Side-chain replacements in a minibinder against translation initiation factor IF2/IF5

The starting design was a 70-residue minibinder that rested two helices and their adjoining loops against translation initiation factor IF2/IF5 from Parvarchaeum, possibly a single domain of that protein. All structures and outcomes here were computed, and none was measured.

Target sequence: MEYDELVSNILKEKKENKADRFDPPEVDVQQVGQRTVVLLDKLSKYINRPVNHISKYLMHELTAPGQIDESGRVTLGGKFSRKLVNDKIKQYLKEFVICKQCSSPDTQMDKIDKNYFVKCLGCGAEYPVGRIK

Starting binder sequence: GEEEDEETEEDREFLEDVKNYIKQQLADDDDDDDDDAELIKLYMKNPDKWAAGFSAATKQKILDFLKSLL

Co-folded model of the target and the binder:
């Protein structure tokens, strides 16, 4: 058994008591020909946000048409660096995940009609978030 | 010569996947059509930002497809 695996399990058990230790995984980015493939599955599960919402944000911010397959892999037209994509992901987190009132990352998002709302599980704030664009 | 970028099989597959995705998004009951229309307009206004990865033929096919949706 590896020490790294044991330490990781201990840190997971302390996660709720360390809410200010928000460390979402970087998304994997692979250049495939003249396309960029972004794997959003891990991030989506970590921040509790739909892959489609994250994908539309990337397509908008990079001005790149794309598509999502059944596994949550996003393929974008054009070549975009890992750094650029993850910088856009950081912007997504600030806009749609981090509570604007208390800065807690422990939030959820609901869509009501055409509008998205964020509810903070830390402080109870509920507020609309902008549409993608 | 005539050095137009030729459409590759990869370009054709990506084009079809993108067309199917956009059609599915527009047909979705969840009422995001206004957001989708604005994104389509953004792609049409800024082809140089996304087209570098496509052949000229594929770029034009995407633009023609987007125009048909508006």
């Amino acid at each position: 058994m590896e020490y790294d695996e044991l330490v990781s399990n201990i840190l997971k058990e302390k996660k709720e008591n360390k809410a200010d230790r928000f460390d979402p995984p970087e998304v994997d980015v692979q250049q495939v020909g003249q396309r960029t493939v972004v794997l959003l599955d891990k991030l989506s599960k970590y921040i509790n946000r739909p892959v489609n919402h994250i994908s539309k944000y990337l397509m908008h911010e990079l001005t790149a048409p794309g598509q999502i397959d059944e596994s949550g892999r996003v393929t974008l037209g054009g070549k975009f660096s890992r750094k650029l994509v993850n910088d856009k992901i950081k912007q997504y987190l600030k806009e749609f995940v981090i509570c604007k009132q208390c800065s807690s990352p422990d939030t959820q998002m609901d869509k009501i009609d055409k509008n998205y709302f964020v509810k903070c599980l830390g402080c109870g704030a509920e507020y609309p978030v902008g549409r993608i664009k | 010569g005539e050095e137009e970028d030729e459409e590759t099989e990869e370009d054709r597959e990506f084009l079809e996947d993108v067309k199917n995705y956009i059609k599915q998004q527009l047909a979705d009951d969840d009422d995001d059509d206004d957001d989708d229309a604005e994104l389509i307009k953004l792609y049409m206004k800024n082809p140089d930002k996304w087209a570098a990865g496509f052949s000229a033929a594929t770029k034009q096919k995407i633009l023609d497809f987007l125009k048909s949706l508006l």

The binder's first helix laid Phe14, Asp17, Val18 and Tyr21 along the target strands bearing Gly66, Gln67 and Thr75. Its second helix and the following loop covered target His60 and the Thr63 to Pro65 loop. Between the helices, a run of aspartates faced target Lys56, Lys114 and Arg131. Each step was compared with the incumbent, the best design up to that point, and every replacement was in the binder.

Tyr21Leu + Asp31Ala, the first step, scored below the starting design. Tyr21 had hydrogen-bonded to target Asn52 and packed against Met59, Gln67 and Ile68, while loop residue Asp31 had touched target Lys114. The variant could not be placed reliably. It gave up an aromatic ring, a hydroxyl and a charge together, so the cause could not be singled out.

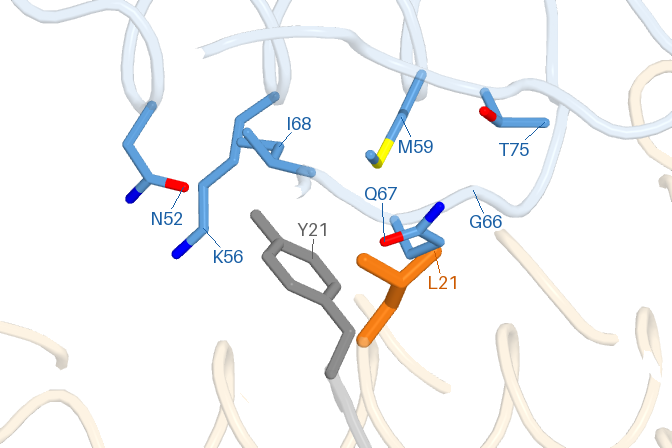
Tyr21Leu laid onto the earlier pose near target Asn52, Met59, Gln67 and Ile68, with the old side chain gray, the new one orange and target residues blue. Each close-up shows one of several predicted models, with close polar atoms joined by dashes; the text goes by what most predictions agree on, which may be fewer bonds.

Glu10Asn was predicted to be deleterious. In the first helix, Glu10 had only grazed target Gly33 and Arg35, yet the variant's binding mode was uncertain. So light a contact explained little, although the negative charge may have offered some attraction to the arginine.

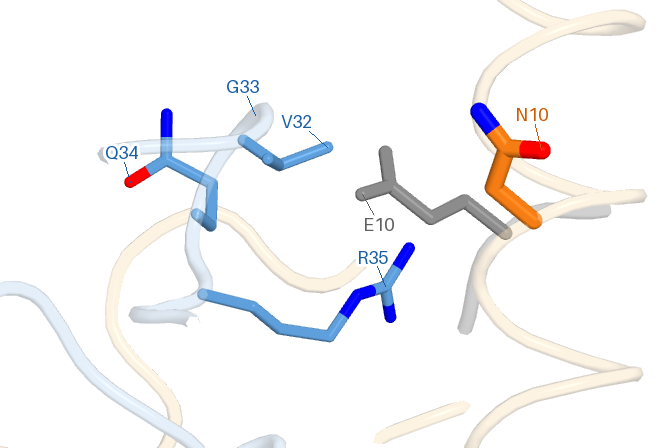
Glu10Asn beside target Gly33, Gln34 and Arg35.

Gln25Asn was expected to reduce affinity. From the first helix, Gln25 had hydrogen-bonded to target Asn52 and Lys56. Asparagine kept the amide on a chain one carbon shorter and perhaps lacked the reach, but no dependable pose emerged to confirm this.

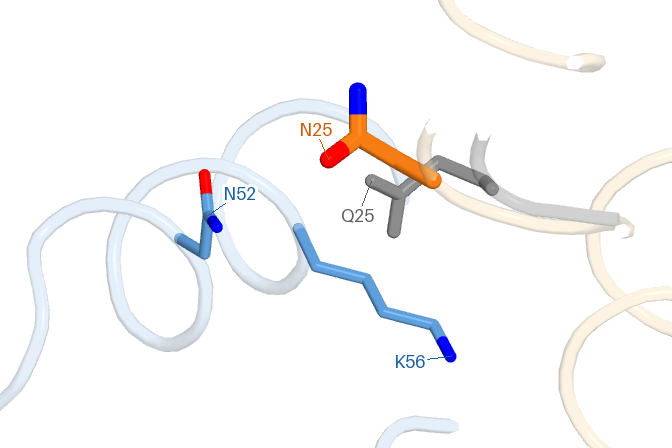
Gln25Asn with target Asn52 and Lys56.

Tyr21Lys scored far below the incumbent, and its position on the target was unresolved. A flexible, charged chain probably made a poor substitute for a ring against target Met59 and Ile68, particularly with the positive Lys56 nearby.

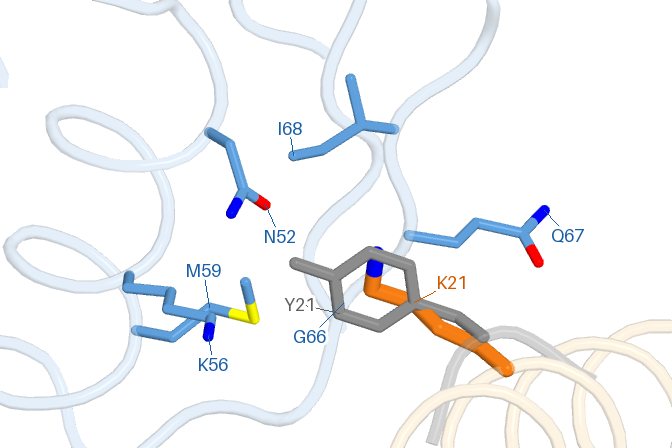
Tyr21Lys among target Asn52, Lys56, Met59 and Ile68.

Asp17Thr + Tyr21His was expected to hurt badly. Asp17 had rested against target Gln67, one helical turn from Tyr21, and the variant had no trustworthy pose. Histidine offered a smaller, more polar ring, while threonine removed a charge and is less suited to helices. Either could have contributed.

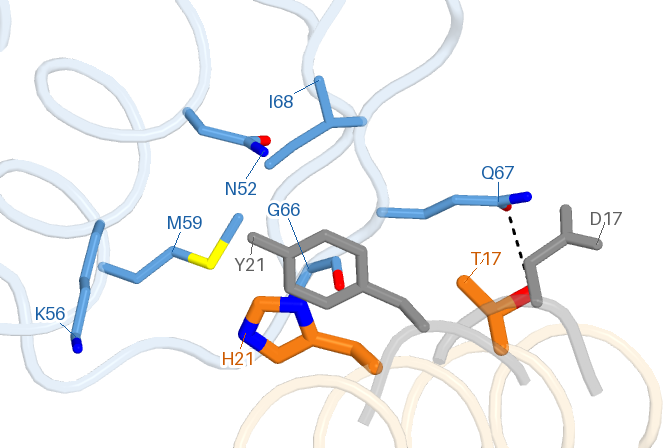
Asp17Thr + Tyr21His near target Asn52, Met59 and Gln67.

Trp50Asp was predicted to be strongly deleterious. Trp50, in the loop after the second helix, had covered target Thr63, Ala64 and Pro65. A small carboxylate could hardly replace an indole on that mostly nonpolar surface, which may be why the modelled complex lost its definition.

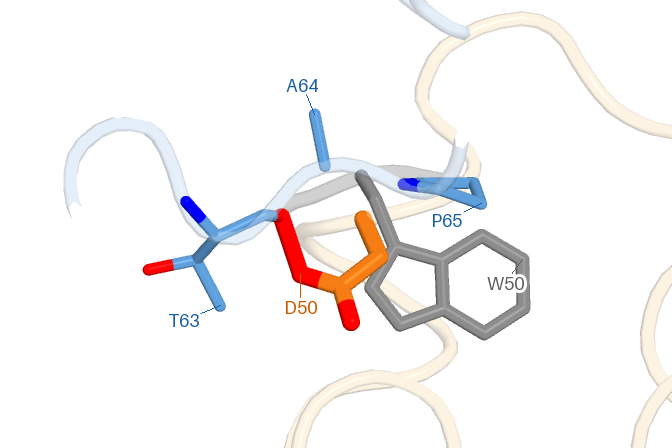
Trp50Asp at target Thr63, Ala64 and Pro65.

Leu39Ala was expected to reduce affinity sharply. Leu39 had extended from the second helix onto target His60, and the variant found no convincing placement. Since alanine is comfortable in helices, the missing hydrophobic bulk was the likelier cause.

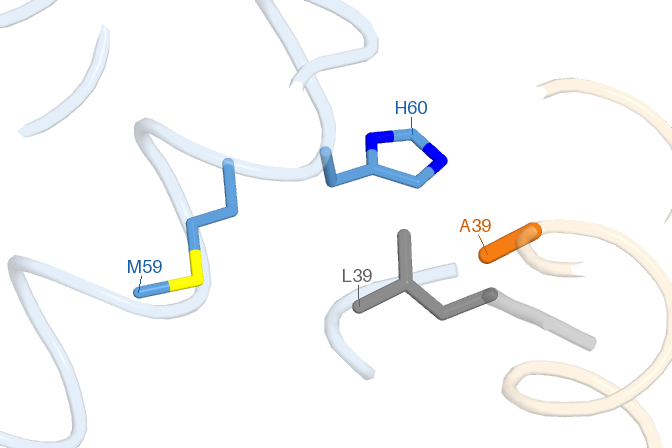
Leu39Ala opposite target Met59 and His60.

Glu10Lys + Lys49Ser scored below the incumbent, with an uncertain binding mode. The first replacement reversed a charge near target Arg35, and the second shortened a loop side chain that had lain against target Thr63. Repulsion and lost packing were both plausible, and the step did not separate them.

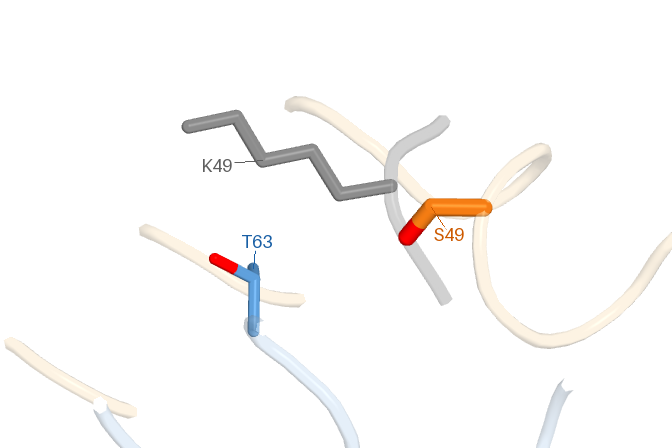
Lys49Ser beside target Thr63.

Asp17Asn was expected to hurt. Asparagine is close enough in size that it might have kept the contact with target Gln67, but the variant could not be positioned with confidence. That suggested a role for the negative charge itself, facing a target surface rich in basic residues.

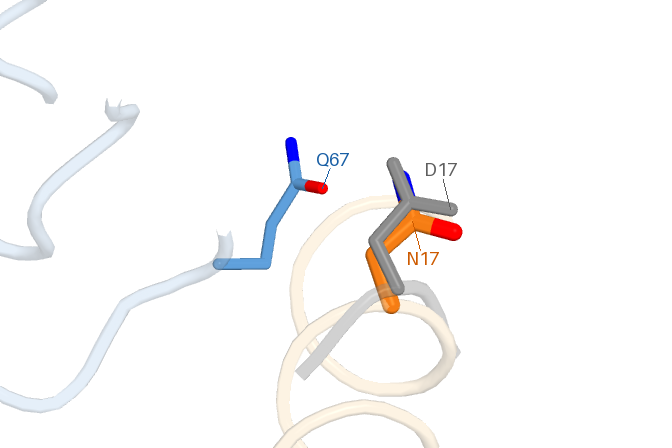
Asp17Asn next to target Gln67.

Leu42Met was predicted to be neutral, and the incumbent stayed. Methionine packed from the second helix against target His60 and Thr63, as leucine had, so the site apparently accepted either flexible hydrophobe. Small gains and losses elsewhere, including a new salt bridge from binder Asp34 to target Arg131, brought no net advantage.

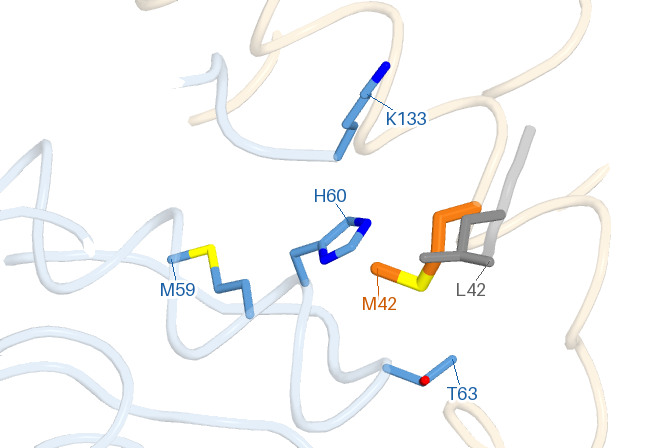
Leu42Met with target Met59, His60 and Thr63.

Val18Ser scored below the incumbent. Val18, in the first helix, had sat on target Gly66, where the absence of a side chain leaves the backbone open to close packing. Smaller, polar serine presumably covered it less well, though the new pose was too doubtful to tell.

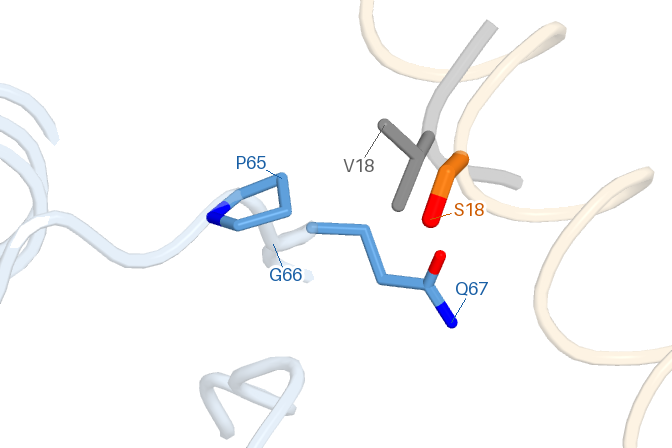
Val18Ser over target Pro65, Gly66 and Gln67.

Tyr21Phe + Leu39Tyr was predicted to be deleterious and yielded no reliable complex. Phenylalanine lacked the hydroxyl for the hydrogen bond to target Asn52, and tyrosine may have been too bulky against target His60. Neither replacement was tried alone.

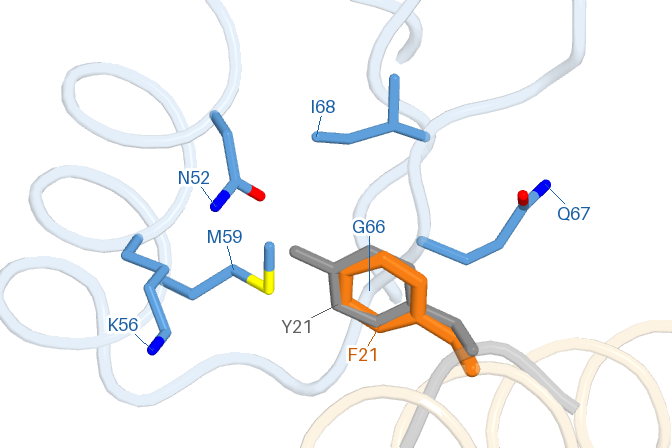
Tyr21Phe near target Asn52, Met59 and Gln67.

Asp32Asn scored level with the incumbent and was not kept. This member of the acidic loop had no steady partner, and asparagine merely brushed target Lys114. With so many aspartates around it, one charge was probably dispensable.

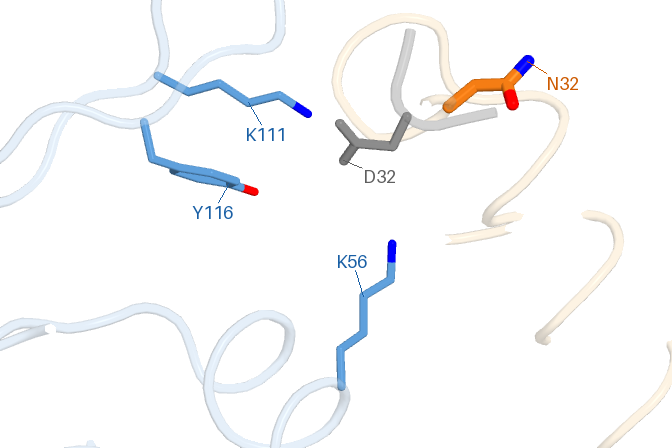
Asp32Asn in the vicinity of target Lys56, Lys111 and Tyr116.

Tyr21Trp was expected to enhance affinity and became the incumbent. The binder shifted, and position 21 left target Asn52, Met59 and Ile68 to pack on Pro65, Gly66, Gln67 and Thr75, with a hydrogen bond to Gln67. The broad indole seemed to suit this flat stretch, offering more surface than any other residue tried there. Binder Asp17 exchanged its contact with target Gln67 for a salt bridge to Arg35, and binder Asp28 paired with target Lys56. Binder Phe14 lost its contacts with target Gly66 and Thr75.

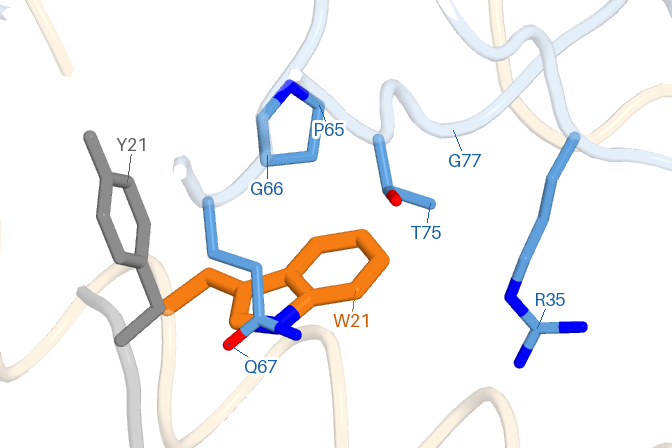
Tyr21Trp, with the old binder laid onto the new pose, at target Pro65, Gly66, Gln67 and Thr75.

Asp32Glu scored below the new incumbent. Aspartate had scarcely reached target Arg131, whereas the longer glutamate packed against it and formed a salt bridge. The contacts did not account for the outcome, and an added ion pair was evidently no guarantee of a better design.

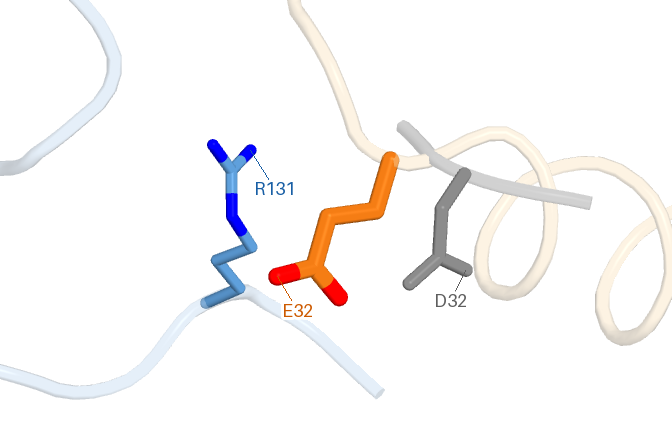
Asp32Glu with target Arg131.

Leu42Ile was expected to reduce affinity, although both residues packed on target Thr63. The contacts gave no explanation. Isoleucine branches next to the backbone, unlike leucine and the previously tolerated methionine, and may have fitted the helix less well.

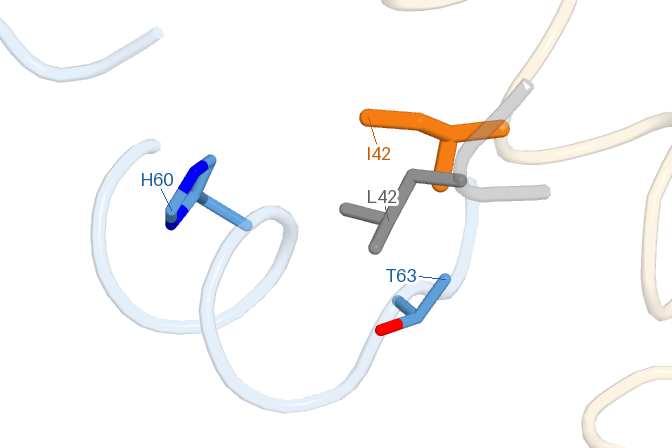
Leu42Ile beside target His60 and Thr63.

Leu66Met was predicted to be beneficial and was carried forward with Trp21. Neither residue at this third-helix position made steady contact with the target, so any effect was presumably indirect, perhaps through the binder's own packing. Binder Trp21 gained target Gly77, and binder Leu39 gained target His60. Binder Asp30 traded its salt bridge with target Lys111 for a backbone hydrogen bond, while binder Ile22 and Asp28 lost their contacts with target Pro65 and Lys56, respectively.

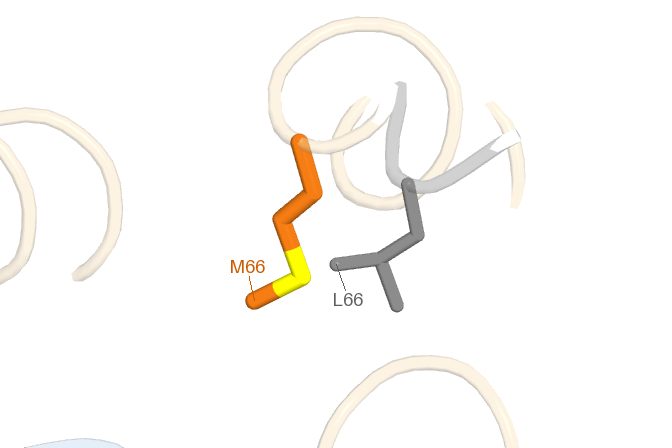
Leu66Met, with no target residue close enough to be drawn.

Gln25Met + Tyr43Trp was expected to help, and both replacements joined the incumbent. Gln25 had by then lost its steady contacts, and methionine packed against target Lys56, whose long carbon chain can accept a nonpolar neighbor. In the second helix, Trp43 kept tyrosine's packing on target Met59, Thr63, Ala64 and Pro65 and its hydrogen bond to the Ala64 backbone, and added one to the Met59 backbone. Binder Asp31 also gained a hydrogen bond to target Asn52, and binder Leu39 reached target Lys56. The benefit could not be assigned to either replacement alone.

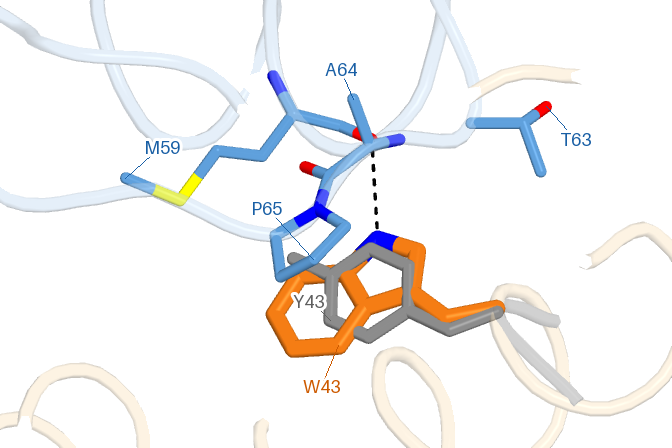
Tyr43Trp against target Met59, Thr63, Ala64 and Pro65.

Asp32Glu, tried on this changed background, was predicted to be neutral and was not retained. Aspartate had touched target Lys114, and glutamate instead formed a salt bridge with Lys111. Binder Asp30 and Asp31 lost their hydrogen bonds to target Lys111 and Asn52, so the loop appeared simply to swap one set of polar contacts for another.

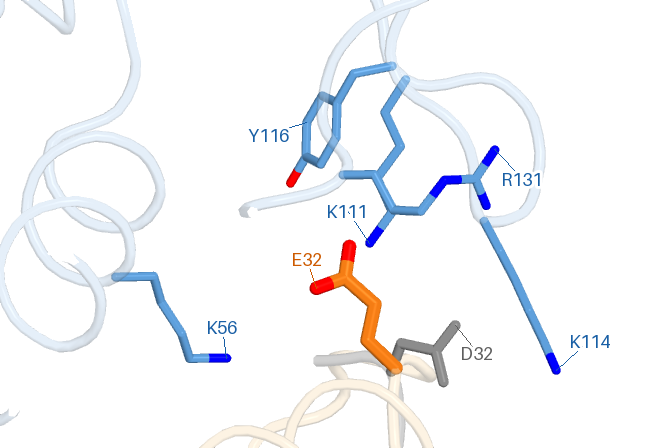
Asp32Glu among target Lys56, Lys111, Lys114 and Arg131.

The best design overall carried Tyr21Trp + Gln25Met + Tyr43Trp + Leu66Met. It scored far above the starting design, and its interface was modelled with confidence.

Final binder sequence: GEEEDEETEEDREFLEDVKNWIKQMLADDDDDDDDDAELIKLWMKNPDKWAAGFSAATKQKILDFMKSLL

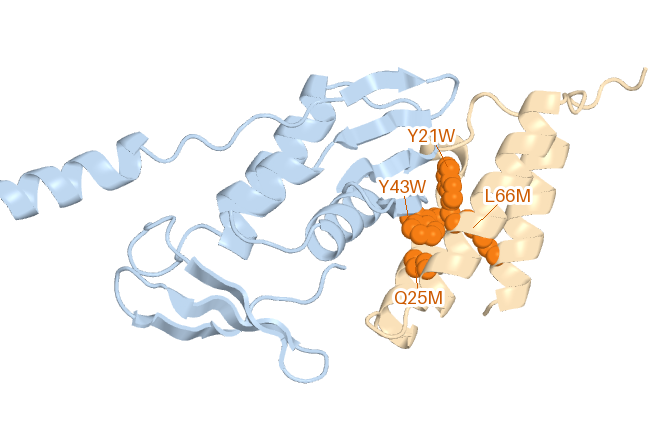
The final complex, with the target pale blue, the binder pale orange and side chains that differ from the start as orange spheres.

The predictions favored large aromatic side chains over the target's surface around Ala64, Pro65, Gly66 and Gly77. Binder Trp21 spanned target Pro65 to Gln67 and Thr75 to Gly77, with Phe14 and Val18 alongside, while binder Trp43 and Trp50 covered the loop around target Ala64. Around the target helix bearing Lys56 and His60, the preferred design used medium hydrophobes: leucine at binder position 39, leucine or methionine at 42, and methionine at 25, the last supported only together with Trp43. Methionine at 66 was favored away from the interface.

At the edges, the models favored acidic residues facing basic ones, with binder Asp17 at target Arg35, Asp31 and Asp36 at Lys56, and Asp35 at Arg131. They argued against small or charged substitutes at binder positions 18, 21, 39 and 50, isoleucine at 42, and removal of the negative charge at 10 or 17. Lengthening Asp32 to make a salt bridge brought no predicted benefit.